Side-chain replacements in a minibinder for an HxlR family regulator

Target, a DNA-binding HxlR family transcriptional regulator from Mucilaginibacter: MKIIGNRTASCNQNDLALQDTIYIISSKWKLRIIKSICVGNIRFTEIEKSLTGITKRTLSKELKELEINQLVTRNAYPDQPSKAEYKLASYAKTMIPMINEMVRWGIEHRQMIIKRQKTA

Starting minibinder, 74 residues: DDYTDAELEYMAFALALILAFQPEEDVYQEFLRAGGEYDQVDAYLRENASDPEFERLFREYFRVRGELKRRRAQ

In silico complex, binder last:
Amino acid sequence: MKIIGNRTASCNQNDLALQDTIYIISSKWKLRIIKSICVGNIRFTEIEKSLTGITKRTLSKELKELEINQLVTRNAYPDQPSKAEYKLASYAKTMIPMINEMVRWGIEHRQMIIKRQKTA
Amino acid sequence: DDYTDAELEYMAFALALILAFQPEEDVYQEFLRAGGEYDQVDAYLRENASDPEFERLFREYFRVRGELKRRRAQ
């Protein structure tokens, strides 16, 4: 491995990587779409119905972005595009450790806040 | 018992994501498609699954989902 200003390059690379992660996880819709697919909604209309307030145009855009990020795959017949099926891409499983840690941390953080309110 | 609805929602999401990538994922998806609920889990797993880790995750997911449903029906 070539060392190029190790401290500065490492910090900059970590900031860019975190920004990529935040782009996915802080989206209003992306994680909710992934969750919808996880619970068995594979058709566009099924996903749309599961997400109150999303428009068809927004859902179409978000699904395309998830495909580009290799988190979702789309299978469609050329003559039946409305019958497209969406599935989690295998790469999406790499999110599991991150989601688990976010849930663990959130639960512990909320417990800490509740305890401070009781003792304050 | 101590979990909020939001915490239970995130736990269910994490479990669903893990289950989507288990070798017996088709067993999980079939139960979902059939509208399966927590009170049916033991019988279903006995007939359709064999991996103890999958069974543990499956049971925990439907327990959490069932608790969320119970809270919203009050």

The site is mostly helical. It includes target residues from Leu31 to Gly40, the strand residue Leu88, and a helical stretch from Ser90 to Gln111. All structures and binding outcomes here are computed estimates, not measurements.

Each design is built on and compared with the parent, the best design so far. Replacements are always in the binder and carry forward only where stated.

1. Problem: p.Ile18Gln alters helix 1 of the starting design, which has no reliable placement on the target. Which tag fits its predicted binding: better, worse or tie? Solution: Better, and this design becomes the parent. Gln18 rests against target Ile96 and hydrogen-bonds to target Asn100. Its amide probably helps position the helix through a bond that isoleucine's side chain cannot make.

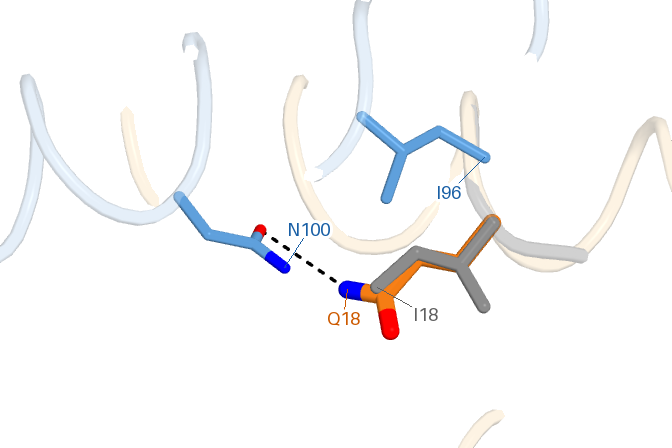
The p.Ile18Gln replacement, with the old side chain gray, the new one orange, and target Ile96 and Asn100 blue. Dashes in these pictures mark polar contacts in a single prediction; the text follows the consensus of the predictions, so the two can differ.

2. Problem: Binder Phe21, in helix 1, lies against target Leu88, Ser90, Ala92 and Lys93. Does p.Phe21Val improve binding, or is it a liability? Solution: It is a predicted liability. Val21 keeps only target Leu88 and Lys93, probably being too small to cover the patch. Binder Ala20 and Glu25 gain contacts, while binder Gln29 loses its hydrogen bond to the backbone of target Cys38.

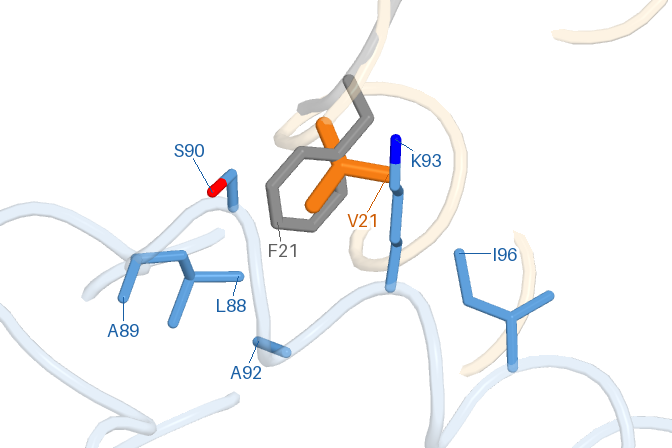
p.Phe21Val beside target Leu88, Ala89, Ser90, Ala92, Lys93 and Ile96.

3. Problem: p.Phe21Tyr adds a hydroxyl to the ring covering that same patch. Does it give the target a stronger partner than the parent? Solution: No, a weaker one is predicted. Tyr21 contacts target Leu88, Ala92, Lys93 and Ile96 and hydrogen-bonds to the target backbone at Ala89 and Lys93. These contacts do not explain the decline, though burying a hydroxyl may cost more than the bonds repay.

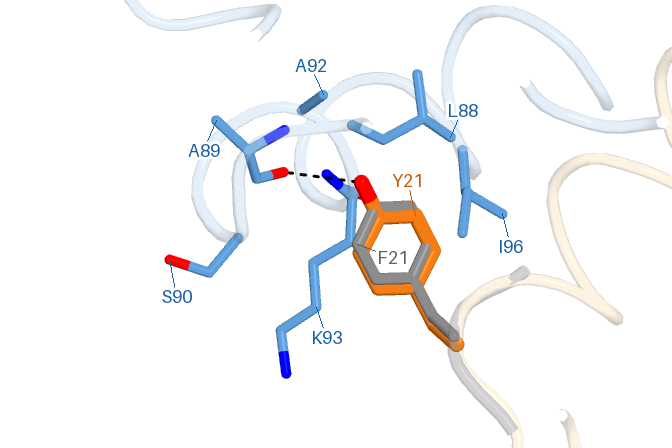
p.Phe21Tyr beside target Leu88, Ala89, Ser90, Ala92, Lys93 and Ile96.

4. Problem: In binder helix 1, Glu9 forms a salt bridge with target Lys35, and Ala14 grazes target Ile99, Asn100 and Val103. Should p.Glu9Gln with p.Ala14Leu go into affinity maturation? Solution: No; the pair seems to undermine modelled binding. Gln9 only brushes target Lys35, Leu14 presses on target Ile99 and Asn100, and binder Gln18 loses its hydrogen bond. Lost charge, added bulk or both could be responsible.

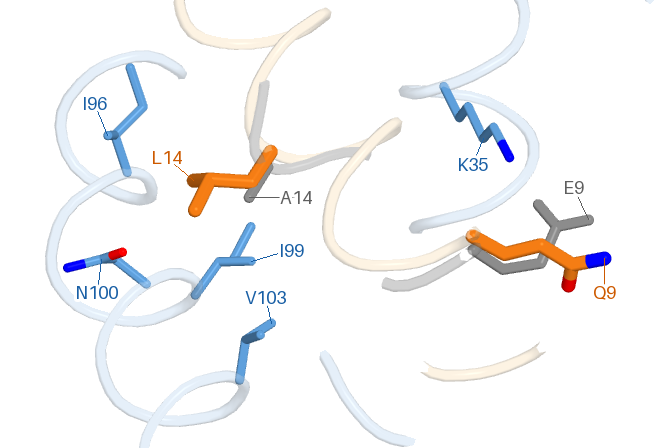
p.Glu9Gln and p.Ala14Leu with target Lys35, Ile96, Ile99, Asn100 and Val103.

5. Problem: Binder Tyr28, in helix 2, hydrogen-bonds to the backbone of target Cys38. How does p.Tyr28Gln look for binding? Solution: Poor; predicted binding deteriorates. Gln28 finds no lasting contact, although binder Leu17 gains one with target Met95. An aromatic ring may fill this edge of the site better than a flexible polar chain.

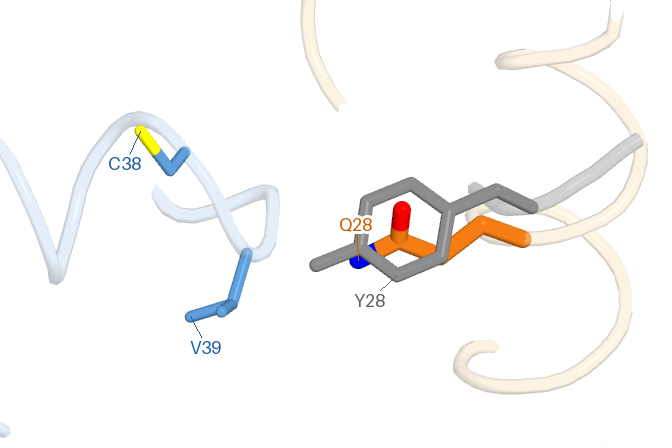
p.Tyr28Gln with target Cys38 and Val39.

6. Problem: p.Ala14Val enlarges the binder alanine that skims target Ile99, Asn100 and Val103. Is predicted binding better, worse or tied? Solution: Worse. Val14 sits against target Ile99 and Asn100, but binder Gln18 loses its bond to that asparagine and binder Met11 leaves target Ile107. Both designs that enlarge position 14 lose this hydrogen bond, suggesting that bulk here shifts the helix.

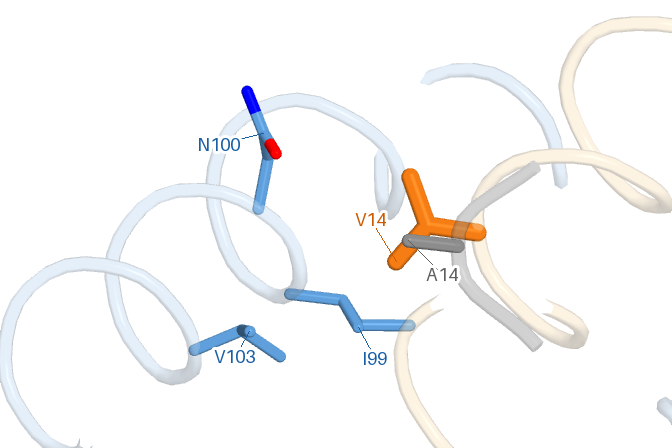
p.Ala14Val with target Ile99, Asn100 and Val103.

7. Problem: Binder Glu7, in helix 1, contacts target Ile107 and forms a salt bridge with target Arg110. Binder Gln29, in helix 2, hydrogen-bonds to the backbone of target Cys38. Does p.Glu7Gln with p.Gln29Glu improve binding, or is it a liability? Solution: The pair is a computed liability. Gln7 touches target Arg110 without the salt bridge, and Glu29 holds no steady contact. Either loss could matter, and this design cannot separate them.

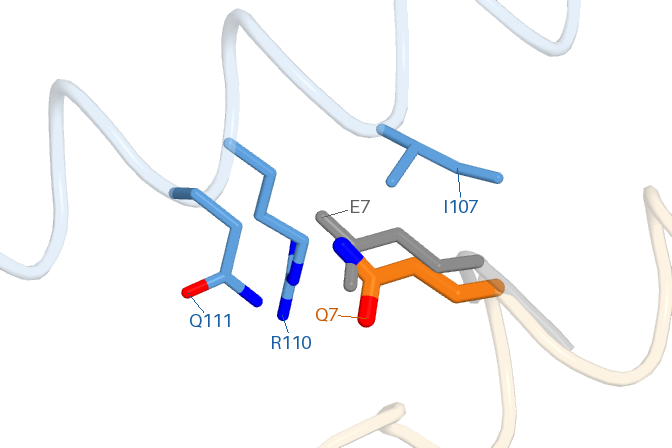
p.Glu7Gln with target Ile107, Arg110 and Gln111.

8. Problem: Binder Asp2, in the N-terminal loop, just reaches target Arg110. Does p.Asp2Glu give the target a stronger partner? Solution: No, a roughly equivalent one is predicted, so the parent stays. Glu2 brushes target Gln111 instead, and trading one marginal contact for another probably changes little.

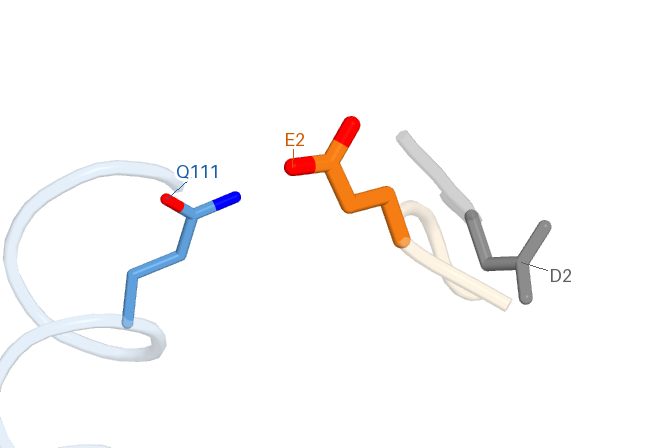
p.Asp2Glu with target Gln111.

9. Problem: Binder Glu7 and Glu9 form salt bridges with target Arg110 and Lys35, respectively. Should p.Glu7Arg with p.Glu9Pro go into affinity maturation? Solution: No; together they severely undermine predicted binding. The binder can no longer be placed with confidence. Arginine could repel target Arg110 and proline could distort helix 1, but their shares of the damage are unknown.

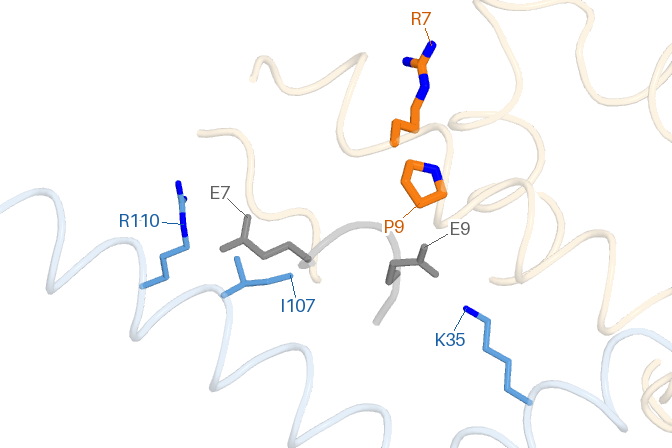
p.Glu7Arg and p.Glu9Pro, laid onto the parent's pose, with target Lys35, Ile107 and Arg110.

10. Problem: Binder Phe21 covers target Leu88, Ser90, Ala92 and Lys93. How does p.Phe21Lys look for binding? Solution: Very poor; predicted binding deteriorates sharply, and no dependable arrangement emerges. Lysine removes the ring and would bring positive charge near target Lys93, both plausible costs.

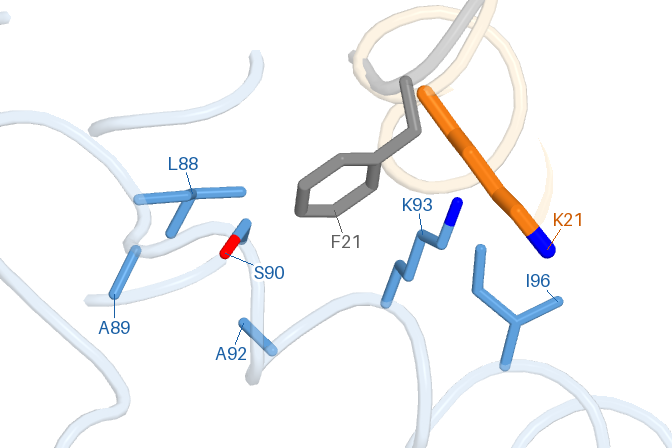
p.Phe21Lys, laid onto the parent's pose, with target Leu88, Ala89, Ser90, Ala92, Lys93 and Ile96.

11. Problem: p.Phe21Met offers the same target patch a flexible, nonpolar chain. Which tag fits its predicted binding: better, worse or tie? Solution: Worse, by a wide margin, and the binder's placement is again uncertain. Hydrophobicity alone appears insufficient. Taken with valine, tyrosine and lysine, this suggests a preference for a flat, rigid ring without a polar tip.

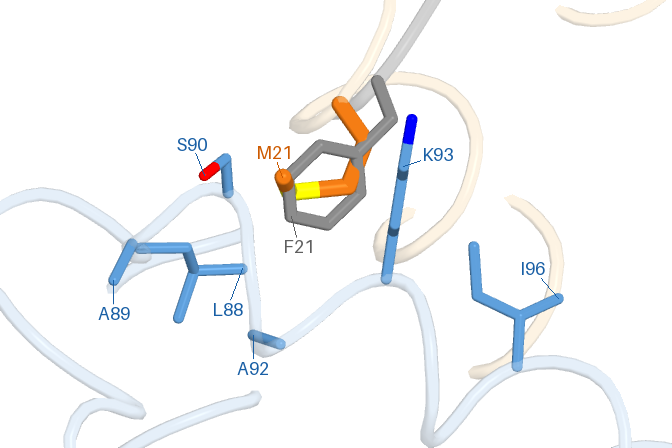
p.Phe21Met beside target Leu88, Ala89, Ser90, Ala92, Lys93 and Ile96.

12. Problem: Binder Arg65, in helix 4, has no persistent target contact. Does p.Arg65Glu improve binding, or is it a liability? Solution: It greatly improves predicted binding and joins p.Ile18Gln in the parent. Glu65 forms a salt bridge with target Lys35, which binder Glu9 gives up. Reversing the charge probably suits this lysine and anchors another helix. Elsewhere, binder Tyr10 gains contacts with target Ile25 and Leu31, and binder Leu17 with target Leu88. Binder Met11 leaves target Ile107, and binder Tyr28 loses its hydrogen bond.

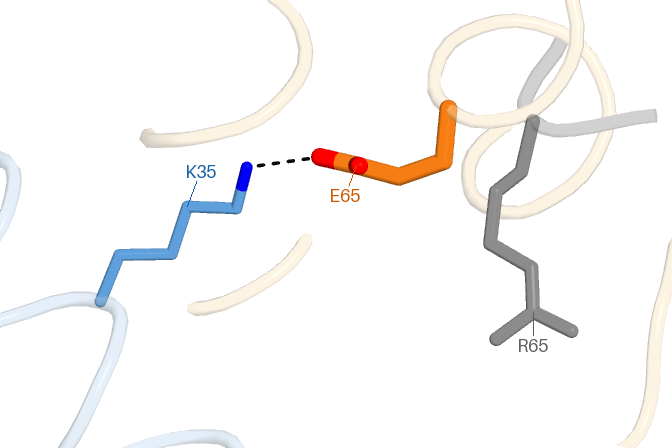
p.Arg65Glu with target Lys35.

13. Problem: Binder Glu65 now pairs with target Lys35. Does p.Glu65Val give the target a stronger partner than the parent? Solution: No, a weaker one is expected. Val65 makes no stable contact and binder Tyr10 loses its recent gains, although binder Glu9 returns to target Lys35. The benefit of Glu65 therefore seems to involve its negative charge, beyond the mere removal of arginine.

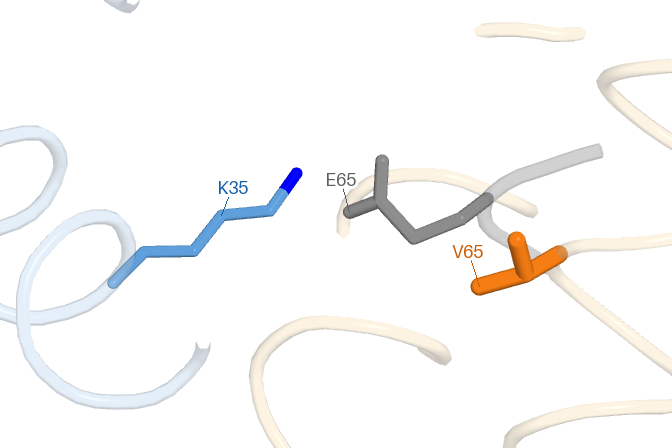
p.Glu65Val with target Lys35.

14. Problem: Binder Glu7 leans on target Ile107 and pairs with target Arg110. Should p.Glu7Lys go into affinity maturation? Solution: No; it seems to undermine computed binding. Lys7 still meets target Ile107 but puts positive charge beside target Arg110, and binder Asp2 and Tyr3 lose contacts nearby. Exchanging attraction for repulsion is the likely cause, consistent with the other designs that remove Glu7.

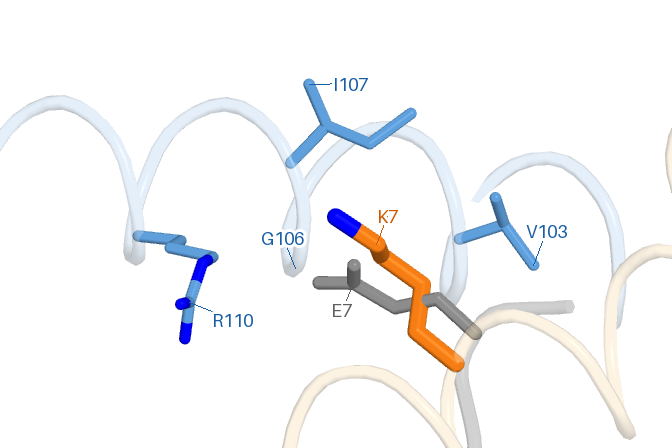
p.Glu7Lys with target Val103, Gly106, Ile107 and Arg110.

15. Problem: In the current parent, binder Tyr28 only grazes target Cys38 and Val39. How does p.Tyr28Phe look for binding? Solution: Promising: predicted binding improves, and the replacement is carried forward. Phe28 settles against target Val39, and binder Ala20 against target Cys38. With its hydrogen bond already gone, the hydroxyl probably offers little, and phenylalanine, unlike glutamine, keeps a ring for this nonpolar surface.

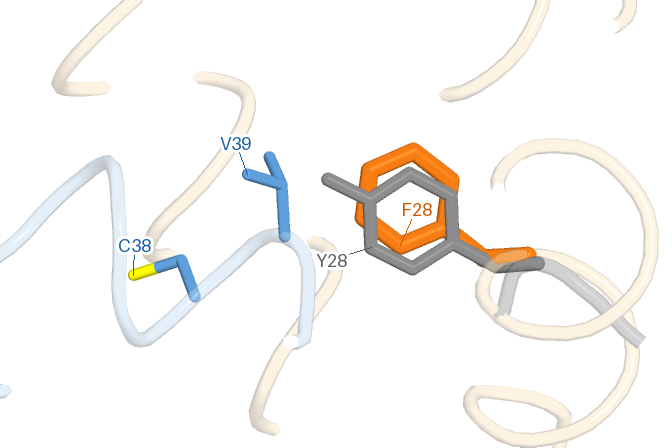
p.Tyr28Phe with target Cys38 and Val39.

16. Problem: Binder Asp1, in the terminal loop, lightly touches target Gln111. With p.Asp1Met, is predicted binding better, worse or tied? Solution: About tied, so the parent stays. Met1 makes fuller contact with target Gln111, but a chain end may be too mobile for that to count.

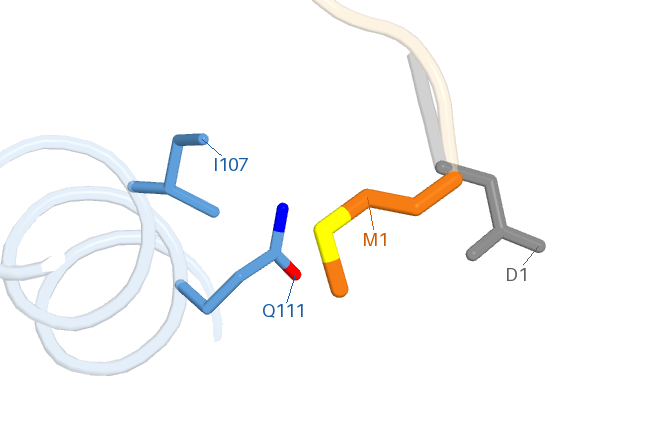
p.Asp1Met with target Ile107 and Gln111.

17. Problem: Binder Glu9 now forms a salt bridge with target Arg32. Does p.Glu9Arg improve binding, or is it a liability? Solution: Neither; it is predicted to be about neutral and is not kept. Arg9 has no steady partner, and binder Tyr10, Met11 and Ala14 each lose a contact. These losses do not explain a tie, unless they contribute little in this parent.

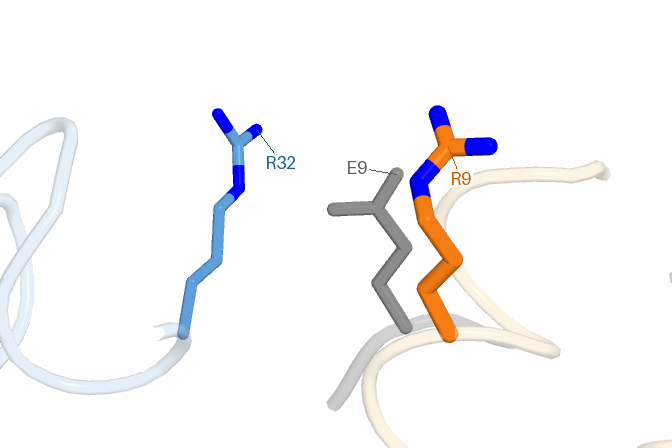
p.Glu9Arg with target Arg32.

18. Problem: Binder Asp1 skims target Gln111. Binder Tyr10, in helix 1, lies against target Leu31 and Ile99 and hydrogen-bonds to the backbone of target Ile25. Does p.Asp1Met with p.Tyr10Ala give the target a stronger partner? Solution: Yes, a stronger partner is predicted, and both replacements are kept. Met1 rests on target Gln111, Ala10 just reaches target Val103, and binder Glu9, Met11 and Ala14 lose contacts. Since p.Asp1Met alone ties, p.Tyr10Ala probably supplies the gain, at least alongside Met1. The contacts do not explain it, though a smaller residue might let the helix seat more easily.

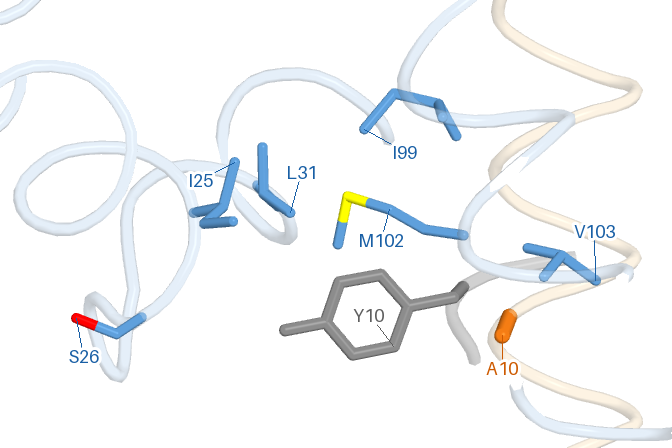
p.Tyr10Ala with target Ile25, Ser26, Leu31, Ile99, Met102 and Val103.

The best design overall is design 18, carrying p.Asp1Met, p.Tyr10Ala, p.Ile18Gln, p.Tyr28Phe and p.Arg65Glu. Its interface is modelled with confidence, and its predicted binding is far better than the starting design's.

Final sequence: MDYTDAELEAMAFALALQLAFQPEEDVFQEFLRAGGEYDQVDAYLRENASDPEFERLFREYFRVEGELKRRRAQ

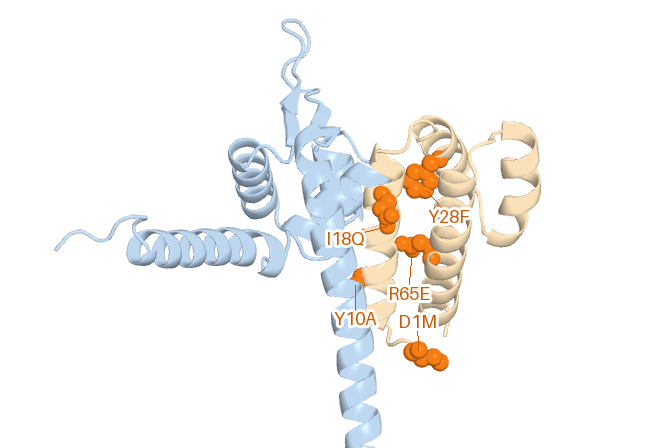
The whole final complex, with the target pale blue, the binder pale orange, and side chains that differ from the start as orange spheres.

The predictions favor a binder whose helix 1 carries most of the interface. They favor phenylalanine at 21 against the target's Leu88 to Lys93 patch, glutamine at 18 for target Asn100, and glutamate at 7 for target Arg110. Other helices add glutamate at 65 for target Lys35 and a nonpolar ring at 28 near target Val39, although that ring is not among the final design's steady contacts. Binder Met11, Phe13, Leu17, Ala20 and Leu32 supply nonpolar packing, and binder Gln29 bonds to the target backbone at Cys38 and Gly40, but none of these is tested alone.

Alanine is the favored residue at binder positions 10 and 14, while the single replacements at 1, 2 and 9 make little predicted difference. The predictions argue against positive or neutral substitutes for the glutamates at 7 and 65, extra bulk at 14, loss of the ring at 28, and smaller, flexible or polar substitutes for binder Phe21.